# Nanobody mutations against organic hydroperoxide resistance protein

The target is organic hydroperoxide resistance protein.

Target sequence: MKPLYTAEVVAQGGRSGNVKSQDGNLNLQLSVPESMGGDGAAGTNPEQLFAAAYGPCFLGALESVAKKENIDLNNPRIIVKASFNEDGDEFAISAGLNVIDESVEDEVLIQLVKKTHQVCPYSKAIKGNIDVTLTANKLEVEA

Starting nanobody, numbered sequentially along the chain: EVQLVESGGGVVQPGGSLRLSCVASRIDIRHHSMAWYRQTPGNQRDWLATIMLLIEPVYADSVKGRFTVSRDNAKNTVYLQMNSLRPEDTALYYCRDASYDYWGQGTLVTVSS

Computed backbone of the complex, before any changes:
């Protein structure tokens, strides 16, 4: 593999700390959600950060796949749900990806999404390790 | 100006077959995903099938297994092979570029019992 870009991020203070990129573009406070025993303080968390990275990566791959088919997308959107789960005595994440583009027939979008999941770098990175559900939906889904 | 001309419609008995053609001009169908639709009076156009460039063709559930979309690049033509026709398949059939709003004039298919 040949690297084209490498991001560097320093994390400190665990799930109640912060993350900062070397170039200053990422500078976020973290906090533990109340559902996981936190105090509800303002901050993001590893699950939100995973979802926020996966979404744009998947959409970029989707647009590339659609372009190779010469199919125009119209404002494609993705809702990413990242869950922190107990798995026996261990913990694991799971993900749901809901792709929305009403300008594309459902069956066409389903096949574009299936192909996208095969080529998306984030999908490939987690292949065989976590449960990922995919949907293609013409209706908006409240998060 | 892109033109799409459908042909091959007609009257056929239930269980019969027809092959529709869509001849394109001023686009090279080698580089276009193409789709078939149908319409009955008073209703929206219903999507039937899309033939894509790299991904396998996709079909609406109502026609899956009975209809097959194909292309002949040398003739700049897309086909819809319709088998096991039913009275419910009676409609005006349209060809379309999957991404652009270019429609043909349609070709009428009548399946009479």
């Amino acid at each position: 593999m040949k690297p084209l870009y490498t991001a560097e991020v320093v994390a400190q203070g665990g799930r109640s700390g912060n993350v900062k990129s070397q170039d200053g573009n990422l500078n976020l406070q973290l906090s533990v959600p109340e559902s996981m025993g936190g105090d509800g303080a303002a901050g993001t968390n590893p699950e939100q950060l995973f979802a926020a990275a996966y979404g744009p990566c998947f959409l970029g791959a989707l647009e590339s796949v659609a372009k190779k088919e010469n199919i125009d997308l119209n404002n494609p959107r993705i809702i990413v749900k990242a869950s922190f789960n107990e798995d026996g005595d261990e913990f694991a994440i799971s993900a749901g990806l809901n792709v929305i583009d009403e300008s594309v027939e459902d069956e066409v979008l389903i096949q574009l999404v299936k192909k996208t999941h095969q080529v998306c770098p984030y999908s490939k990175a987690i292949k065989g390790n976590i449960d990922v559900t995919l949907t293609a939906n013409k209706l908006e889904v409240e998060a | 100006e892109v033109q799409l001309v459908e042909s091959g419609g007609g009257v056929v008995q239930p269980g019969g077959s027809l092959r529709l053609s869509c001849v394109a001009s001023r686009i090279d169908i080698r580089h276009h995903s193409m789709a078939w639709y149908r319409q009955t009076p008073g209703n929206q156009r219903d999507w039937l099938a899309t033939i894509m460039l790299l991904i396998e063709p996709v079909y609406a559930d109502s026609v899956k297994g009975r209809f097959t979309v194909s292309r002949d690049n040398a003739k700049n033509t897309v086909y819809l092979q319709m088998n096991s026709l039913r009275p419910e398949d009676t409609a005006l059939y349209y060809c379309r570029d999957a991404s652009y709003d270019y429609w043909g004039q349609g070709t009428l298919v009548t399946v009479s019992s």

All structures and outcomes here are computed predictions, not laboratory measurements.

## Candidate 1: L54F

Binder L54, in CDR2, rests against target K68 and E69 at the end of a helix, and its backbone hydrogen-bonds to E69. L54F is expected to weaken binding relative to the starting design, which remains the current lead. The model cannot place the mutant reliably on the target. A rigid aromatic ring may fit less well than leucine against these long, charged side chains.

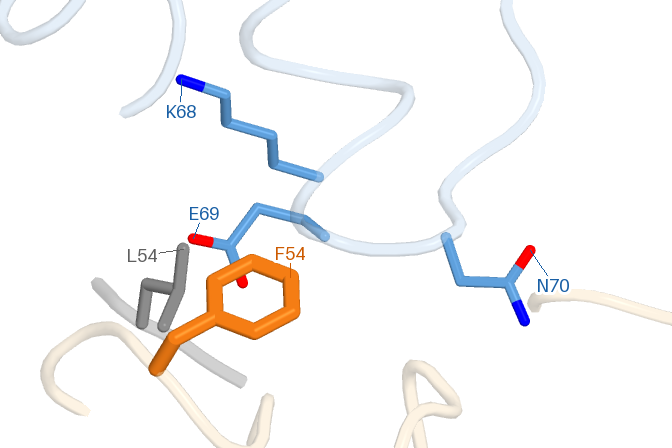
L54F is overlaid on the earlier pose near target K68, E69 and N70, with the old side chain in gray, the new one in orange and target residues in blue. Each close-up shows one of several predicted models, with close polar atoms joined by dashes; the description keeps to bonds found in a majority of the models.

## Candidate 2: S99Y

Binder S99, in CDR3, hydrogen-bonds to the backbone of target loop residues N70 and D72 and also lies against D72. Modelling S99Y suggests poorer binding, and the mutation is dropped. No dependable binding geometry emerges. Tyrosine keeps a hydroxyl but holds it much farther out, probably too far to reproduce the serine's bonds.

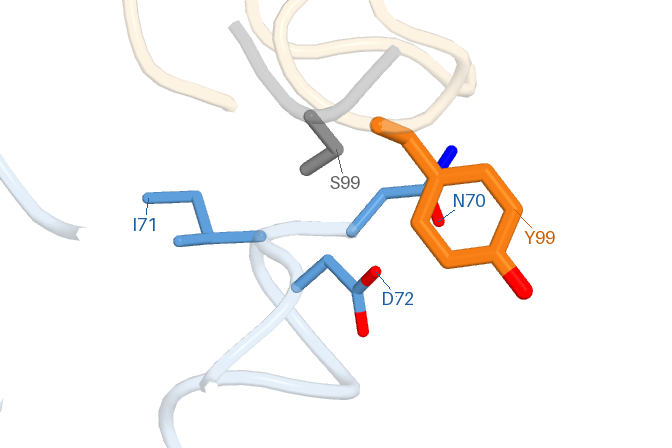
S99Y is shown with target N70, I71 and D72.

## Candidate 3: T50W + V58T

In the binder's CDR2, T50 touches target V108, and V58 touches E107 and Q111 on the same helix. The prediction for T50W + V58T is worse binding, so the current lead stands. The arrangement of the complex becomes uncertain. Tryptophan could crowd V108, and threonine adds polarity to a packing contact, but this pair does not separate the two effects.

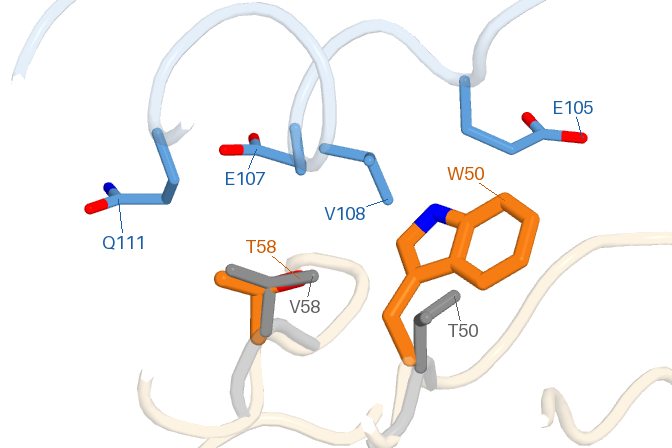
T50W + V58T is overlaid on the earlier pose beside target E105, E107, V108 and Q111.

## Candidate 4: S99D

This mutation replaces the binder serine that bonds to the backbone of target N70 and D72 with an acid. With S99D, the binder is predicted to hold the target less firmly, and the serine stays. The model finds no trustworthy placement. Aspartate would bring a negative charge close to target D72 and cannot normally donate a hydrogen bond, either of which could account for the loss.

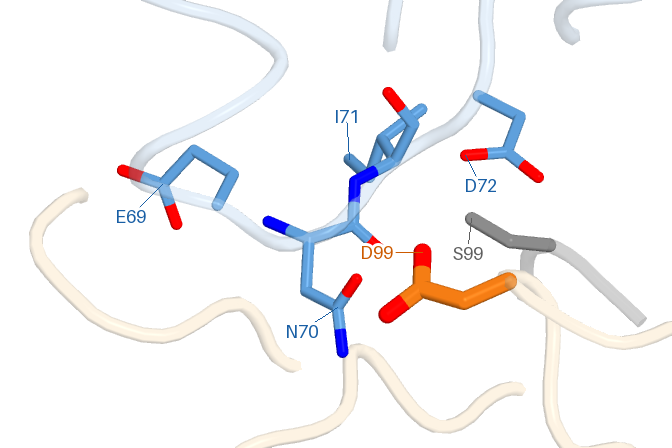
S99D is overlaid on the earlier pose beside target E69, N70, I71 and D72.

## Candidate 5: L54E

Here glutamate replaces the binder leucine lying against target K68 and E69. L54E is expected to weaken binding and is not kept. Its contacts cannot be assigned with confidence. Glutamate could in principle pair with K68, but repulsion from E69 and the loss of leucine's nonpolar surface may outweigh that attraction.

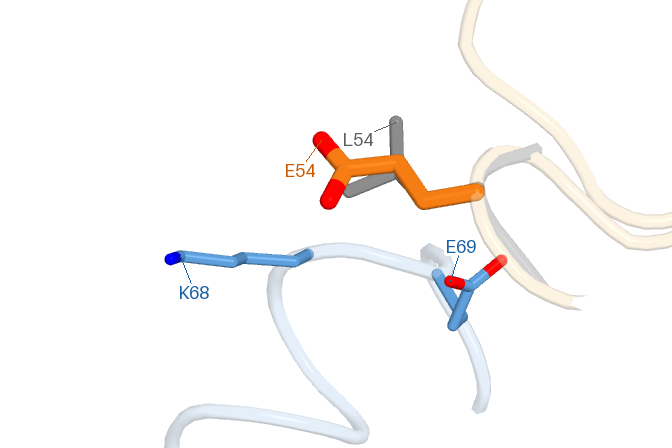
L54E is shown with target K68 and E69.

## Candidate 6: S33R

Binder S33, in CDR1, hydrogen-bonds to the backbone of target E69 and touches I71. The calculation for S33R suggests poorer binding, leaving the current lead unchanged. The mutant has no well-defined position on the target. Although the surrounding target surface is acidic, arginine is probably too long for a site where serine reaches the target backbone directly.

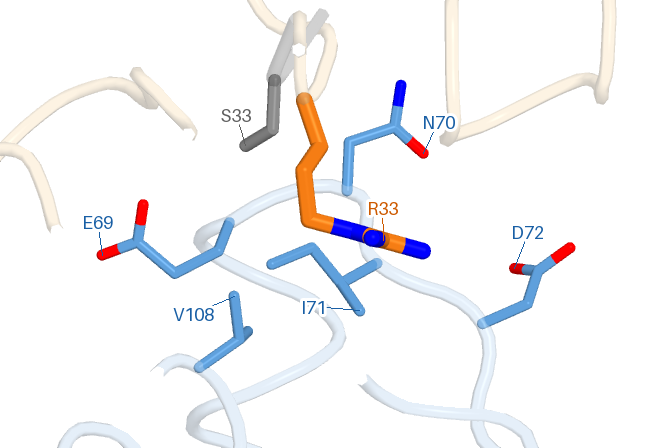
S33R is overlaid on the earlier pose beside target E69, N70, I71, D72 and V108.

## Candidate 7: V58Y

This candidate puts tyrosine in place of the binder valine that meets target E107 and Q111. The computed outcome for V58Y is weaker binding, and valine is retained. The model does not settle on a credible complex. The large ring may not fit where the binder lies against the target helix.

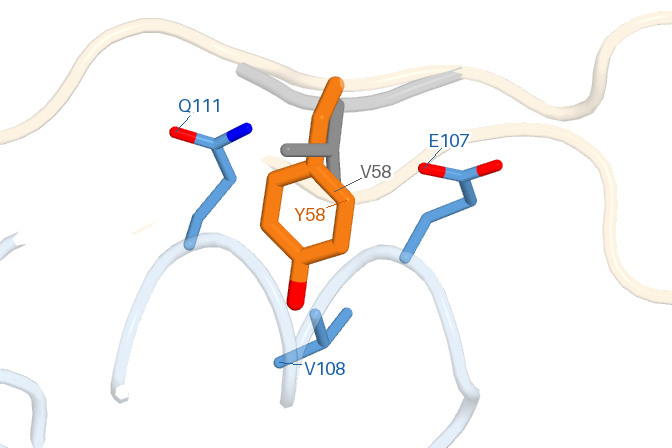
V58Y is overlaid on the earlier pose beside target E107, V108 and Q111.

## Candidate 8: H31Y + V58I

Binder H31, in CDR1, hydrogen-bonds through its backbone to target N70, while binder V58 contacts E107 and Q111. With H31Y + V58I, the binder is predicted to grip the target less firmly, and neither mutation is kept. How the two proteins meet is left uncertain. Tyrosine could in principle keep the backbone bond, and isoleucine adds only one carbon, so the original contacts offer no clear explanation and neither mutation can be singled out.

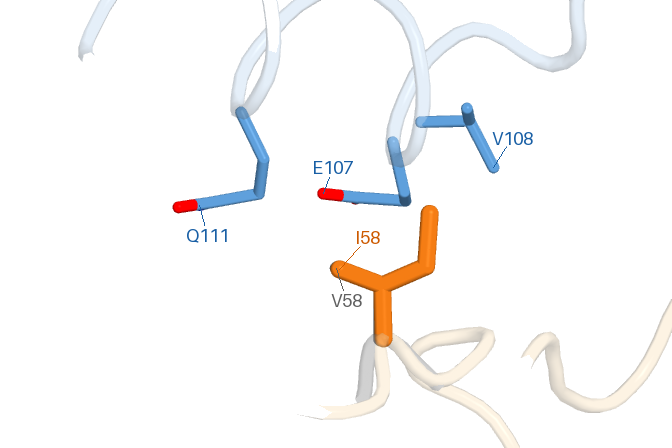
V58I is overlaid on the earlier pose beside target E107, V108 and Q111.

## Candidate 9: V58L

Leucine now replaces the binder valine next to target E107 and Q111. V58L is expected to weaken binding, so the starting design is still the current lead. No reliable interface is obtained. Leucine is as nonpolar as valine but longer and branched farther from the backbone, which suggests that shape matters here as well as hydrophobicity.

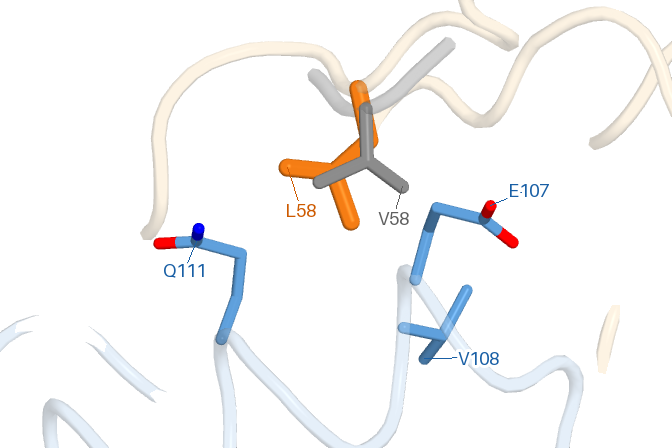
V58L is shown with target E107, V108 and Q111.

## Candidate 10: A98I

Binder A98, in CDR3, makes no persistent contact with the target. Modelling A98I suggests better binding, and this candidate becomes the current lead. The isoleucine does not engage the target either, and neighbouring binder S99 loses its hydrogen bond and packing with target D72. The contacts therefore do not explain the gain. One possibility is that the larger, branched side chain steadies the CDR3 loop.

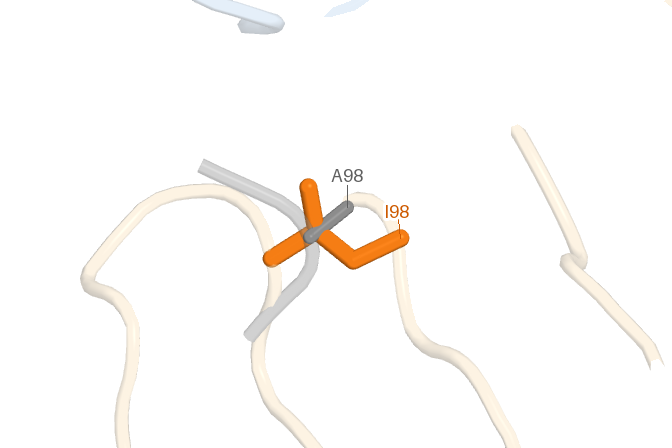
A98I is shown with no target residue close enough to be drawn.

## Candidate 11: I55R

In the current lead, CDR2 residue I55 hydrogen-bonds through its backbone to target E69 and nestles among E69, Q111, L112 and K115. The prediction for I55R is much worse binding, and the mutation is discarded. The model can no longer position the binder with confidence. Arginine might pair with E69, but it would also put a positive charge near K115 and L112, in a site that appears to prefer a nonpolar side chain.

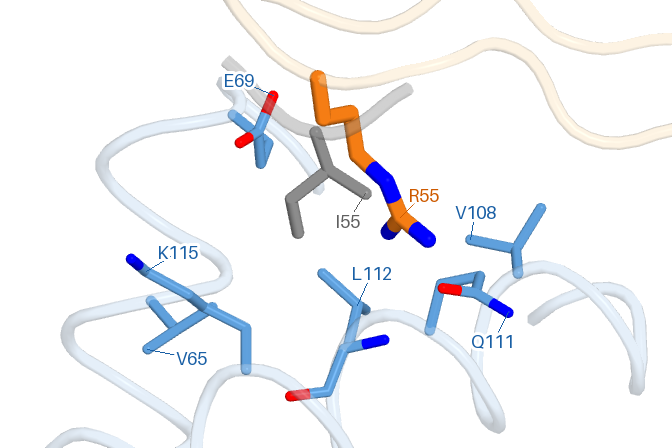
I55R is overlaid on the earlier pose beside target V65, E69, V108, Q111, L112 and K115.

## Candidate 12: I55L + S99K

Binder I55 sits among target E69, Q111, L112 and K115, while binder S99 now touches target N70 and bonds to its backbone. With I55L + S99K, the binder is predicted to hold the target more firmly, and both mutations join A98I in the current lead.

L55 keeps the isoleucine's contacts, including the backbone bond. K99 hydrogen-bonds to N70, lies along N70 and D72, and forms a salt bridge with D72. Elsewhere, binder M52 trades target I71 for E69, Q111 and L112, and binder L54 stops packing against E69. The salt bridge is a plausible contributor, consistent with the predicted loss for aspartate at position 99, but neither mutation is tested alone.

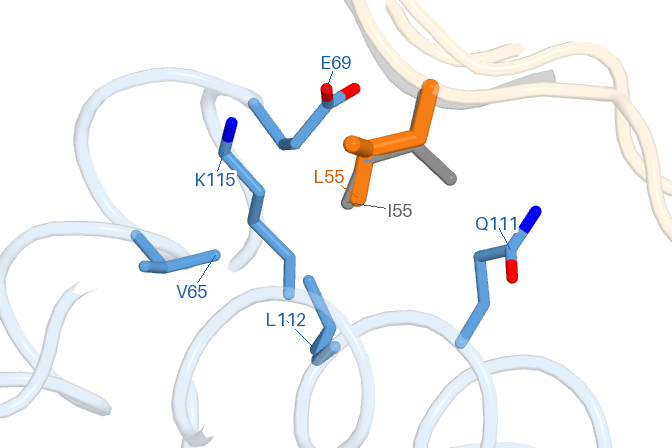
I55L is shown with target V65, E69, Q111, L112 and K115.

## Candidate 13: L53G + L54P

Binder L53 and L54 both hydrogen-bond through their backbones to target E69, and the L53 side chain also rests on it. L53G + L54P is expected to weaken binding sharply, so the current lead is kept. The model yields no convincing complex. Glycine removes a side chain and loosens the backbone, while proline restricts it and lacks an amide hydrogen to donate. Either could disrupt the way CDR2 holds E69.

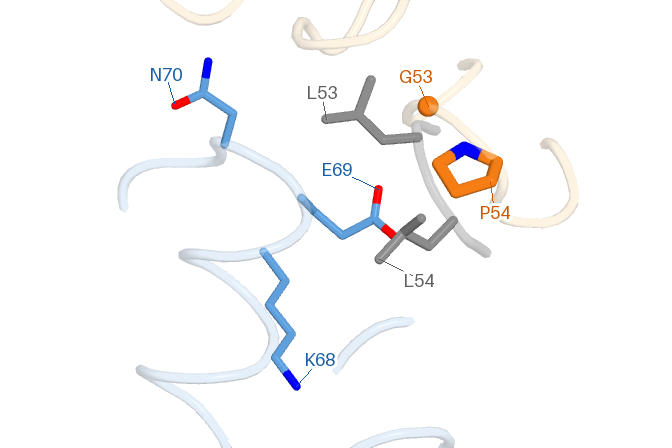
L53G + L54P is overlaid on the earlier pose beside target K68, E69 and N70.

## Candidate 14: V58T

In the current lead, binder V58 contacts target E107, V108 and Q111. The calculation for V58T, now made alone, suggests far poorer binding, and valine stays. The binder's placement becomes unreliable. Threonine has nearly the same shape as valine but swaps a methyl for a hydroxyl, so the loss probably reflects polarity beside V108. Together with the larger replacements, this points to a site that needs a side chain both small and nonpolar.

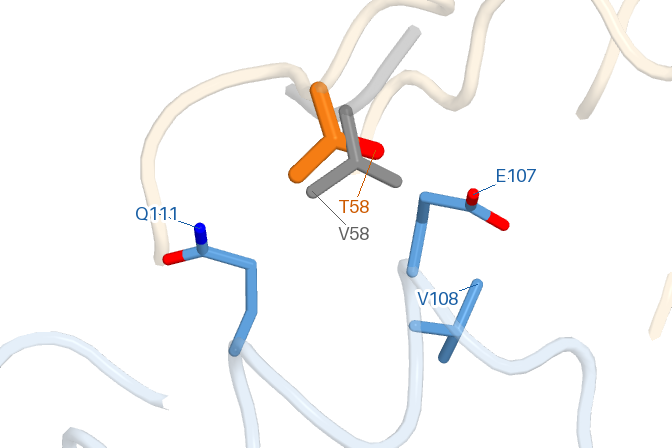
V58T is shown with target E107, V108 and Q111.

## Candidate 15: H32Q

Binder H32, in CDR1, has no lasting contact with the target. The computed outcome for H32Q is better binding, and the mutation is carried into the current lead. Q32 forms a hydrogen bond to target N70, while binder K99 loses its own bond to that residue. Binder D61 also comes close to the like-charged target E107. Glutamine's flexible amide may be a better partner for N70, although this exchange of bonds only partly explains the gain.

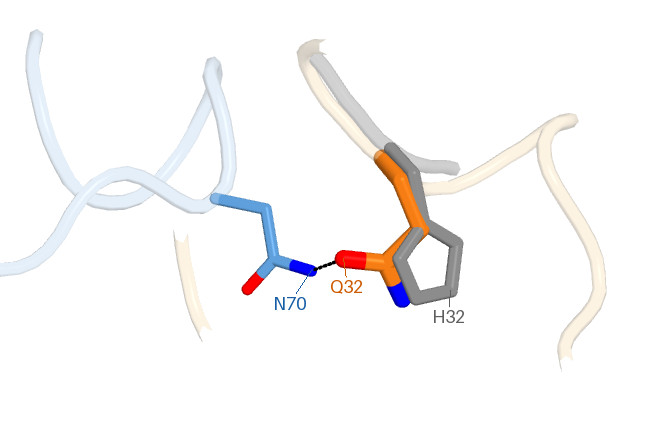
H32Q is shown with target N70.

## Candidate 16: M52F + L53V

Binder M52, in CDR2, touches target E69, Q111 and L112, and binder L53 rests on E69 and bonds to it through the backbone. With M52F + L53V, the binder is predicted to hold the target more firmly, and this candidate becomes the current lead.

F52 keeps E69 and Q111, gives up L112, and reaches I71 and V108. V53 preserves both the packing and the backbone bond with E69. The phenyl ring may better fill the nonpolar patch between the target's loop and helix, while valine may stiffen CDR2, but their separate contributions are unknown.

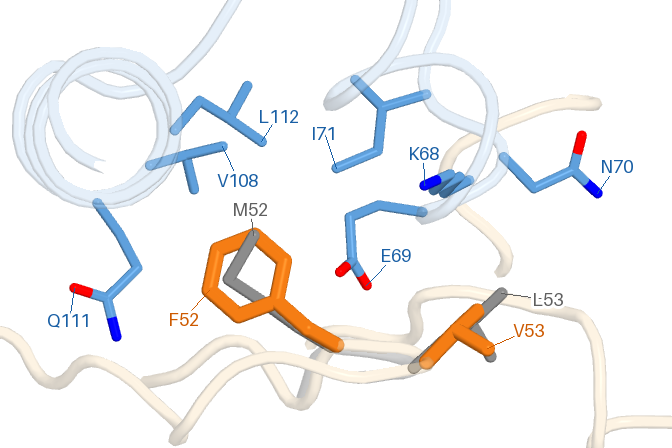
M52F + L53V is shown with target K68, E69, N70, I71, V108, Q111 and L112.

## Final design

The best design overall is candidate 16, which carries H32Q + M52F + L53V + I55L + A98I + S99K. It is predicted to bind far better than the starting nanobody, and its interface is modelled with confidence.

Final sequence: EVQLVESGGGVVQPGGSLRLSCVASRIDIRHQSMAWYRQTPGNQRDWLATIFVLLEPVYADSVKGRFTVSRDNAKNTVYLQMNSLRPEDTALYYCRDIKYDYWGQGTLVTVSS

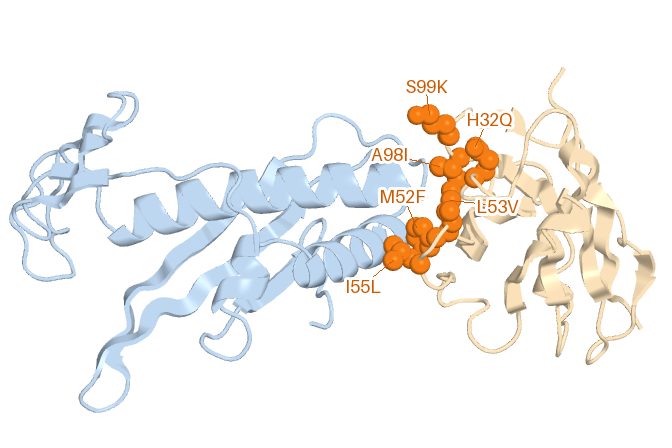
The whole final complex is shown with the target in pale blue, the binder in pale orange and the side chains that differ from the start as orange spheres.

## What the target wants from a binder

The predictions favor a binder that surrounds target E69 and covers the neighbouring helix from E107 to K115. CDR2 does much of this work: the backbones of binder V53, L54 and L55 bond to E69, and that of E56 bonds to Q111. The favored side chains here are nonpolar, with phenylalanine at 52 against I71 and V108, valine at 53, leucine at 54 beside K68, leucine at 55 beside Q111 and K115, and a compact valine at 58. The choices at 52, 53 and 55 come from paired mutations and are individually less certain.

Along the target's N70 to D72 loop, the predictions favor polar partners: a small serine at binder position 33, glutamine at 32 and the backbone of H31 for N70, and lysine at 99 for D72, although that lysine also arrives in a pair. Isoleucine at 98 appears to help indirectly. Binder T50 against V108, and framework residues Y37 and W47 near E105 and E107, complete the interface.

The predictions disfavor arginine at binder positions 33 and 55, phenylalanine or glutamate at 54, aspartate or tyrosine at 99, glycine and proline together at 53 and 54, and larger or more polar side chains at 58. Although the site is acidic, positive charge appears useful only where it has room to reach a partner, as K99 does with D72.